# Minibinder mutations against the ATP synthase epsilon chain

Target, the ATP synthase epsilon chain from the Bacteroidota/Chlorobiota group: MLDLEIVTPQRPLFQGKIASVTVPGELAPFQILFNHAPIVSTLTPGVVAAKDENGNSLFFAVGTGFVMVQENKVWVCVDKAFSRNDVDKTQTEQLLAELKSKLLHSKSEKEKAEIATRIAELKAQIEICEK

Starting binder, a 94-residue miniprotein: SRRVSRSLLEALEPLVEFLERAMDGEVDIPIIVWDEDDDEARIVKYAKERRRLRRRVIKRLFRALRRLVDAFDSSSDPDVDELRERIDEYIDEN

Co-folded model of the target and the binder:
């Protein structure tokens, strides 16, 4: 079993034993199994999906941060993390629509990147509500 | 606030120690970071022959880690301040 810990600066979100976890790596999502080689990767906003030993699934929406894998321990250190219970889907969908509109009218590449990051964060939050 | 700081310190301390060892060339593992200058991800693997690239990539990780630490409340936790100072040593080095 892997030992998964998901933490933010404000609080630990999850700590427990899991069979596998898939994280939103910068290149692509990748799965971590028992005896995975050590790795450090930055994360893009997205969904962390874990499975316990019985095949039950856990889902978390995360912002930016890191994953570190070493000795069957997985640390997910991110600036934001949400479980399904933390998300108001309707409010999140409304904010997503507003940000998509704002992106179309954005004038700077820096602002566009910031809005795109926020959009990716909200999409992840909506996605975990649909699981 | 001290409880939140403990959780972050417990998660970040092994990561910082690992990056310090990687900066010195003591570990040889894949490190995957986003390179904002080229807008693409970079993989540092078996980079002992490429000391300047290795240091540049790991410095970017320290900068991103510093931003995560800055998301803390402005409280003056001495252990958080020490971690911040450790990270800053690698960021400010040219």

The site is a largely hydrophobic face of the target's strands, including Val7, Val40, Phe66, Met68, Trp75 and Cys77, bordered by loops around Pro9 and Leu27. Two binder helices lie against it, and a binder strand pairs with the target's backbone at Val40 and Thr42.

All structures and outcomes here are computed predictions, with no measured affinities behind them. Each trial mutates the binder and compares it with the parent, the best design up to that point.

## Trial 1: serine in place of Ala11, arginine in place of Ala41

The calculation disfavors this pair, and the starting design remains the parent. In that parent, binder Ala11 rests on target Val7 and binder Ala41 on target Leu27. The mutant has no reliable predicted pose, so its contacts cannot be read. Polar groups may suit these hydrophobic spots poorly, but either mutation could be responsible.

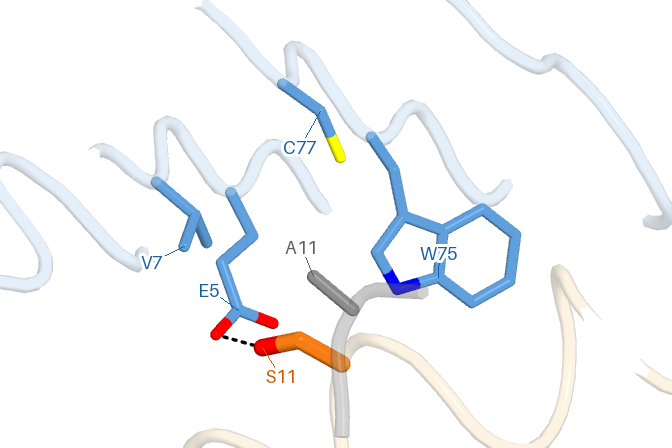
Serine in place of binder Ala11, with the old side chain gray, the new one orange, and target Glu5, Val7, Trp75 and Cys77 blue. In every panel, a dashed line is a polar contact in that particular model; the text follows the consensus of the predictions, so the two can differ.

## Trial 2: methionine in place of Phe18, alanine in place of Pro30

These mutations are favored, and both are carried forward. Binder Phe18 lies on target Val40 and Met68, whereas the flexible methionine reaches Met68 and Gln70. Binder Pro30 only grazes the target, but alanine makes backbone hydrogen bonds with target Pro38 and Val40 and packs against Ile39. Binder Leu68 also gains target Phe66.

Proline lacks a backbone NH, so replacing it plausibly lets the strand pairing extend. The trial does not separate that effect from the methionine's.

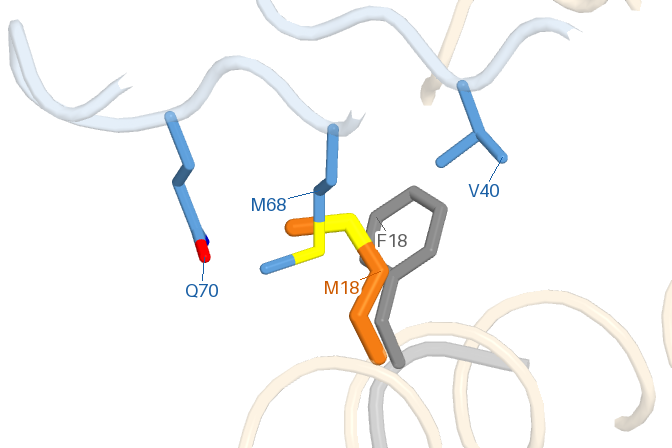
Methionine in place of binder Phe18, near target Val40, Met68 and Gln70.

## Trial 3: aspartate in place of Ser5, phenylalanine in place of Leu8

The calculation favors the double mutant, which becomes the parent. Binder Asp5 keeps the serine's backbone hydrogen bond to target Pro9 and its contact with Gln10, and adds Arg11, whose positive charge may suit it. Binder Phe8 covers target Val7, Thr8 and Pro9 as leucine does, though it misses Cys77 in this model. Neither mutation can be credited alone.

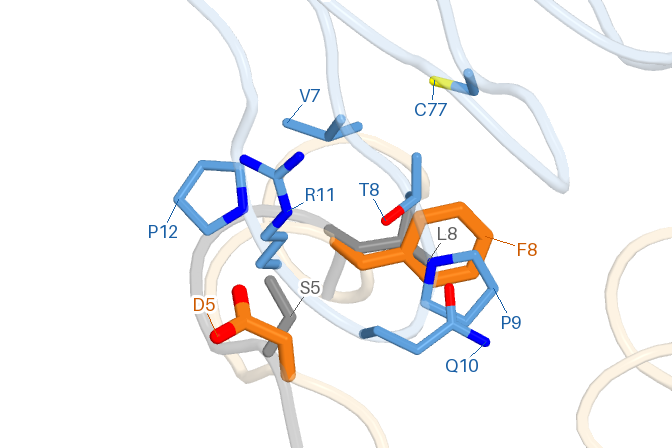
Phenylalanine in place of binder Leu8 and aspartate in place of Ser5, with target Val7 through Pro12 and Cys77.

## Trial 4: valine in place of Ile29

The calculation is indifferent to this mutation, so the parent stays. Binder Ile29 touches target Val40, while valine touches Pro38 and Ile39 instead. This loop position seems able to trade one hydrophobic contact for another.

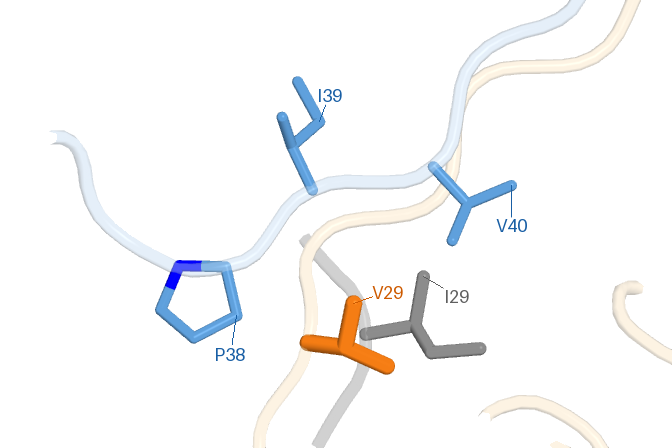
Valine in place of binder Ile29, beside target Pro38, Ile39 and Val40.

## Trial 5: lysine in place of Asp5, isoleucine in place of Leu65

This combination is disfavored and is not kept. Binder Lys5 has no lasting contact, giving up the aspartate's backbone bond to target Pro9 and its packing on Gln10 and Arg11. Binder Val4 shifts from target Pro9 to Gln10, Arg11 and Pro12. Binder Ile65 still meets target Phe66, but binder Leu61 and Ala64 lose it. Both regions are disturbed, so either could contribute.

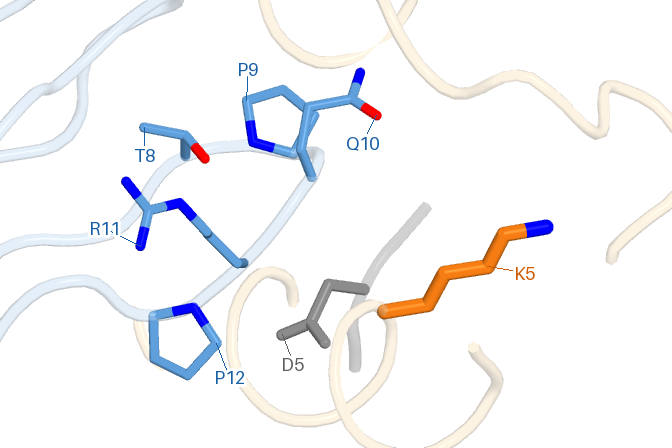
Lysine in place of binder Asp5, by the target segment from Thr8 to Pro12.

## Trial 6: lysine in place of Asp5, leucine in place of Ile29

The calculation disfavors these two, leaving the parent unchanged. Binder Leu29 retains the isoleucine's contact with target Val40 and adds Pro38 and Ile39. Binder Lys5 again lets go of the target's Pro9 loop, as do binder Val4 at Pro9 and Phe72 at Gln10. The extra packing at position 29 evidently does not offset the losses.

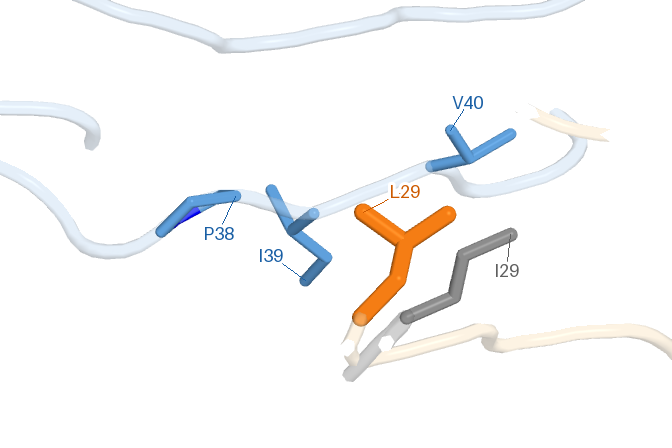
Leucine in place of binder Ile29, beside target Pro38, Ile39 and Val40.

## Trial 7: lysine in place of Asp5

Alone, the lysine is disfavored, and aspartate stays. The binder's hold on target Pro9, Gln10 and Arg11 through position 5 disappears, and binder Val4 slides toward target Pro12. Repulsion between lysine and target Arg11 is a likely cause. This mutation could account for the previous two outcomes, so they say little about binder Ile65 or Leu29.

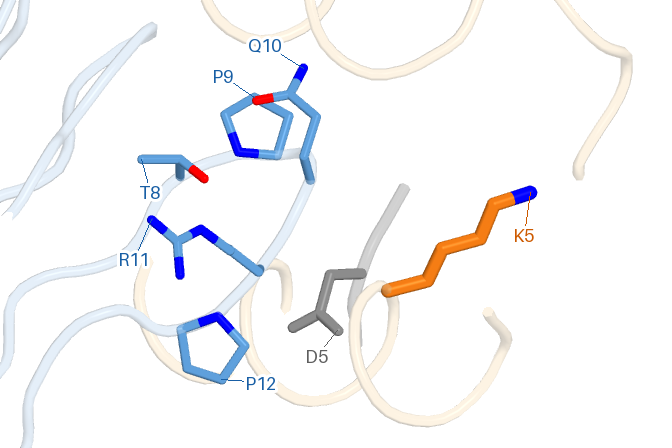
Lysine in place of binder Asp5, with target Thr8, Pro9, Gln10, Arg11 and Pro12.

## Trial 8: tyrosine in place of Leu12

Tyrosine is disfavored by the calculation and is dropped. Binder Leu12, in the first helix, packs against target Cys77, whereas tyrosine finds no consistent partner. Its rigid ring and hydroxyl may fit poorly in a space that accommodates leucine.

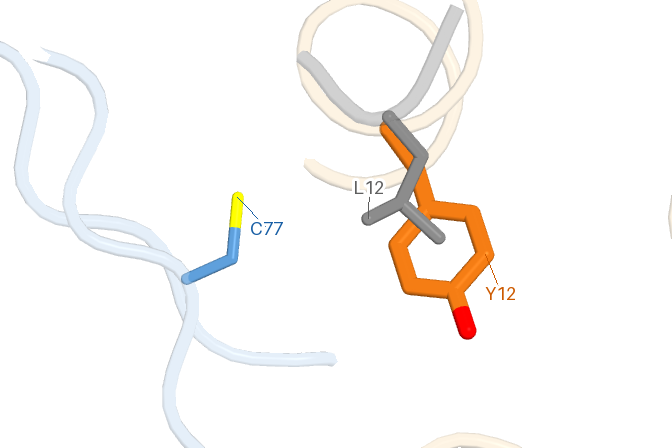
Tyrosine in place of binder Leu12, near target Cys77.

## Trial 9: tryptophan in place of both Ile29 and Ala30

The calculation disfavors the two tryptophans, and neither is retained. Binder Trp29 keeps target Val40 and adds Pro38. Binder Trp30 makes backbone bonds with target Pro38 and Val40 and touches Ile39, where the parent's alanine sits only loosely in this comparison.

The losses lie elsewhere: binder Val4, Leu12 and Phe72 leave target Pro9, Cys77 and Gln10, respectively. The added bulk may shift the whole binder, outweighing any local gain.

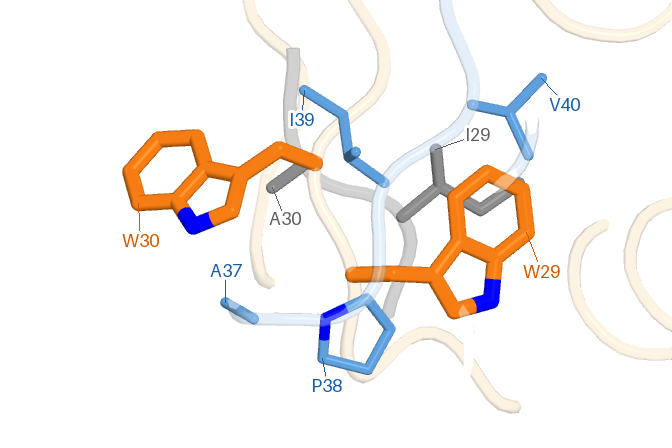
Tryptophans in place of binder Ile29 and Ala30, along target Ala37 to Val40.

## Trial 10: glutamate in place of Asp39

This mutation is neither favored nor disfavored, and the parent stands. Neither residue, on the binder's second strand, has a persistent target contact. Lengthening the side chain while keeping its charge appears to matter little here.

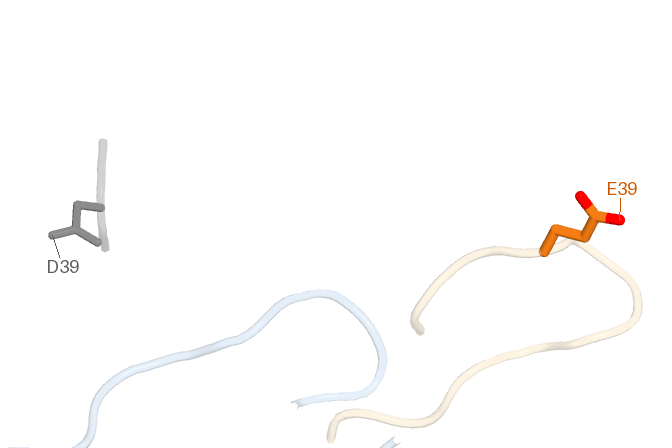
Glutamate in place of binder Asp39, with the old binder overlaid on the new pose and no target residue close enough to draw.

## Trial 11: arginine in place of Pro14

The calculation favors arginine, and this mutant becomes the parent. Binder Pro14 touches target Trp75, while arginine reaches both Trp75 and Met68. Binder Leu12 loses target Cys77 and binder Phe72 loses target Gln10, without canceling the gain.

Arginine's long chain can lie against hydrophobic groups, and its positive end suits an aromatic ring. Removing a proline may also steady the first helix. Either effect could explain the result.

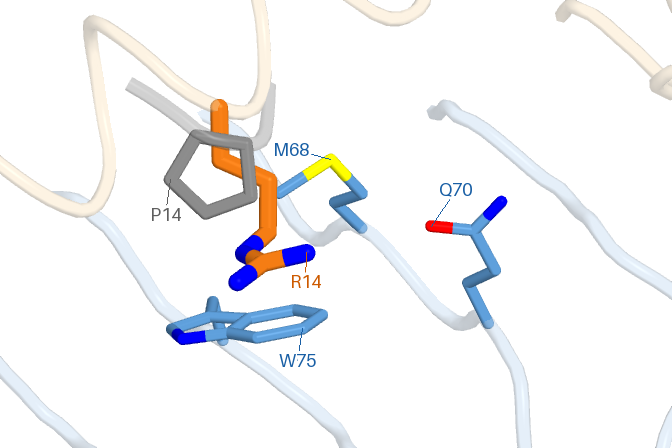
Arginine in place of binder Pro14, near target Met68, Gln70 and Trp75.

## Trial 12: serine in place of Ala64

The calculation shows no clear preference, so alanine remains. Both residues pack against target Phe66 from the binder's second helix. Serine is apparently small enough to preserve that fit despite its hydroxyl.

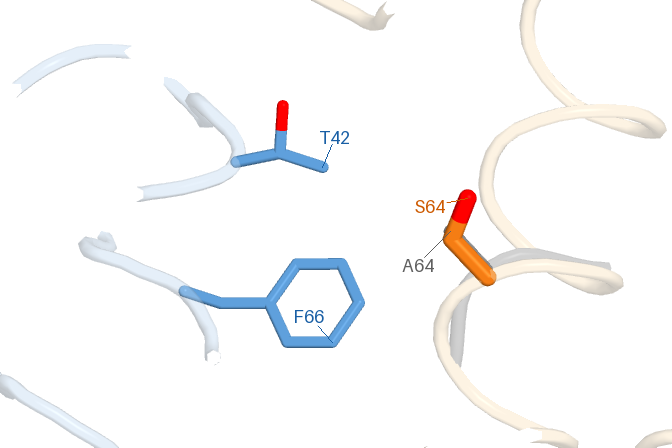
Serine in place of binder Ala64, near target Thr42 and Phe66.

## Trial 13: isoleucine in place of Val4

Isoleucine comes out level with the parent and is not adopted. Like binder Val4, it rests on target Pro9, and its extra carbon finds no new partner.

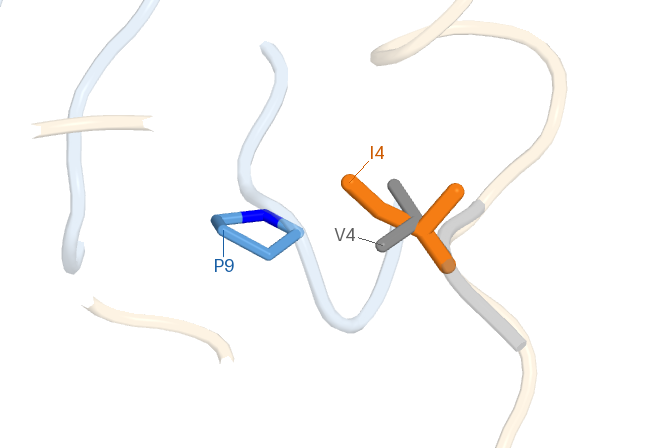
Isoleucine in place of binder Val4, next to target Pro9.

## Trial 14: methionine in place of Val4, valine in place of Asp5

Together these are disfavored, and the parent is kept. Binder Met4 only brushes target Pro9, on which Val4 packs. Binder Val5 preserves the backbone bond to target Pro9 and touches Pro9, Gln10 and Arg11, but has no charge to complement the arginine. Binder Ala11 also loses target Trp75, while binder Val33 and Phe72 gain target Thr42 and Asp79. Looser packing at position 4 or the missing charge could be the cause.

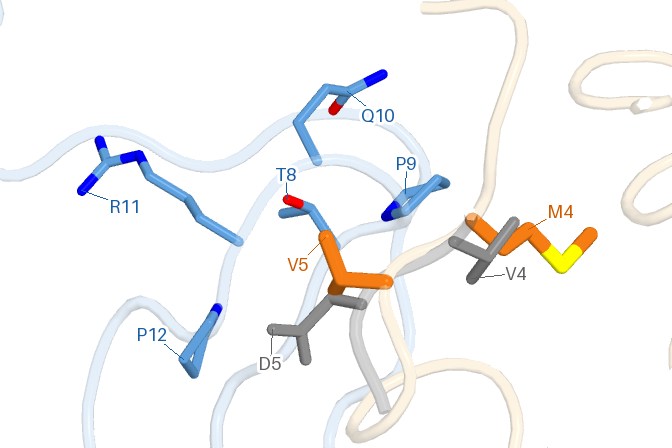
Methionine in place of binder Val4 and valine in place of Asp5, with target Thr8 through Pro12.

## Trial 15: glycine in place of Ala30, valine in place of Trp34

The calculation treats this pair as roughly neutral, and the parent carries on. Binder Gly30 loses the alanine's packing on target Ile39 but keeps the backbone bonds to Pro38 and Val40. Binder Val34 touches target Glu26, as tryptophan does. This suggests that the strand relies more on its backbone than on these side chains.

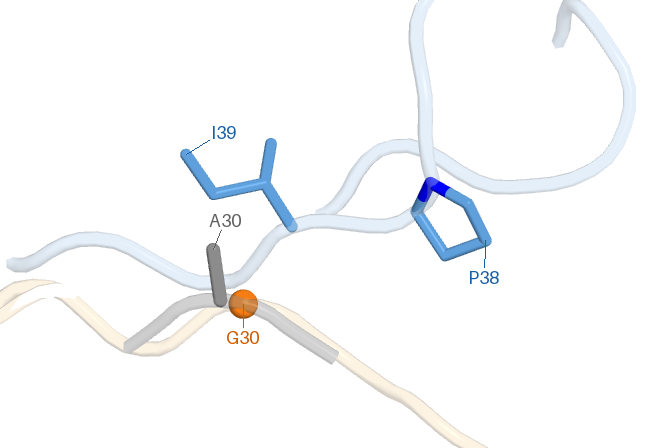
Glycine in place of binder Ala30, beside target Pro38 and Ile39.

## Trial 16: arginine in place of Ser7, leucine in place of Phe8

With both mutations the calculation is essentially unmoved, so neither is kept. Binder Ser7 skims target Glu5 and Val7, whereas arginine packs on Pro12 and hydrogen-bonds to Gln15. Binder Leu8 covers the same target residues as phenylalanine here: Val7, Thr8, Pro9 and Cys77. Either hydrophobic side chain seems to serve, although a gain from the arginine could mask a loss from the leucine.

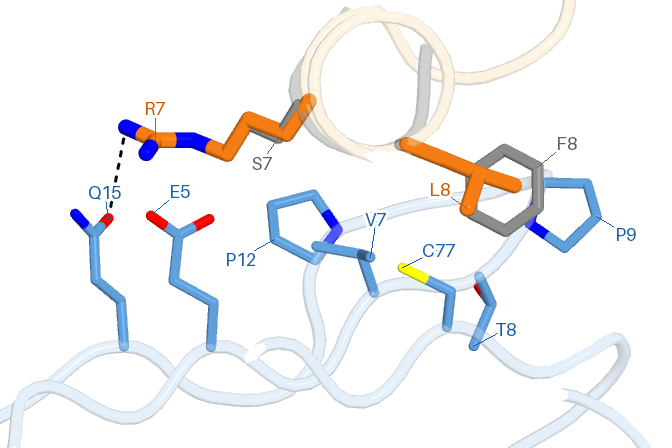
Arginine in place of binder Ser7 and leucine in place of Phe8, with target Glu5, Val7, Thr8, Pro9, Pro12, Gln15 and Cys77.

## Trial 17: methionine in place of Val57

Methionine is favored by the calculation and is carried forward. Neither residue, in the binder's second helix, has a stable target contact, so direct contacts do not explain the result. Binder Leu19 gains target Val40 and binder Ile32 gains target Leu27, perhaps through a change in the binder's internal packing.

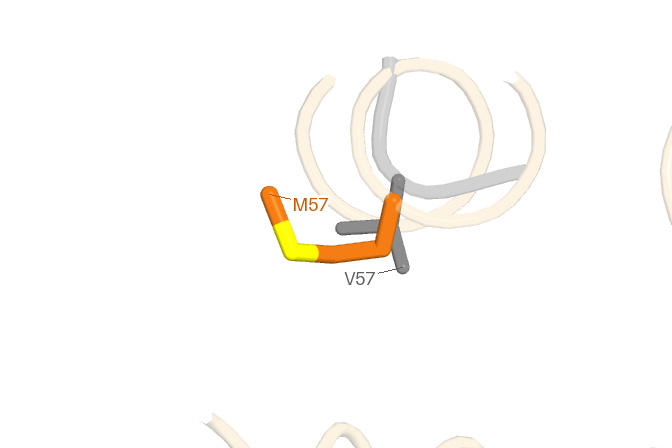
Methionine in place of binder Val57, with no target residue close enough to draw.

## The best design

The trial 17 mutant is the best overall. It is strongly favored over the start, and its interface is predicted with confidence. Its retained mutations are Asp5, Phe8, Arg14, Met18, Ala30 and Met57.

Final binder: SRRVDRSFLEALERLVEMLERAMDGEVDIAIIVWDEDDDEARIVKYAKERRRLRRRMIKRLFRALRRLVDAFDSSSDPDVDELRERIDEYIDEN

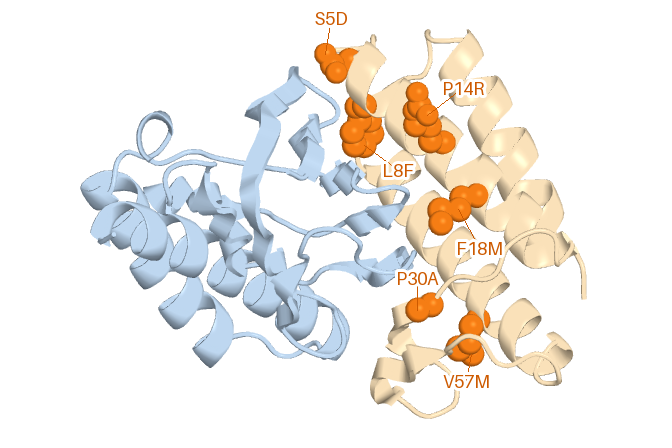
The final complex, with the target pale blue, the binder pale orange, and side chains that differ from the start as orange spheres.

## What the predictions favor for this target

The modelled interface centers on hydrophobic packing. Binder Leu15, Met18 and Leu19 cover the patch formed by target Val40, Phe66 and Met68, while binder Leu61, Ala64, Leu65 and Leu68 surround target Phe66. Most of these positions are not varied, so their role is inferred from contacts. Beside them, binder residues 30 and 32 pair with the backbone of target Pro38, Val40 and Thr42, where a small residue other than proline appears to suit position 30.

At the target's Pro9 loop, the predictions favor valine or isoleucine at binder position 4, aspartate at 5 near target Arg11, and phenylalanine or possibly leucine at 8. They also favor arginine over proline at binder position 14, against target Trp75, and methionine over valine at 57, away from the interface.

The clearest mutations to avoid in the binder are lysine at 5 and tyrosine at 12. The predictions also disfavor serine at 11 with arginine at 41, tryptophans at both 29 and 30, and methionine at 4 with valine at 5, though each is tested only as a pair.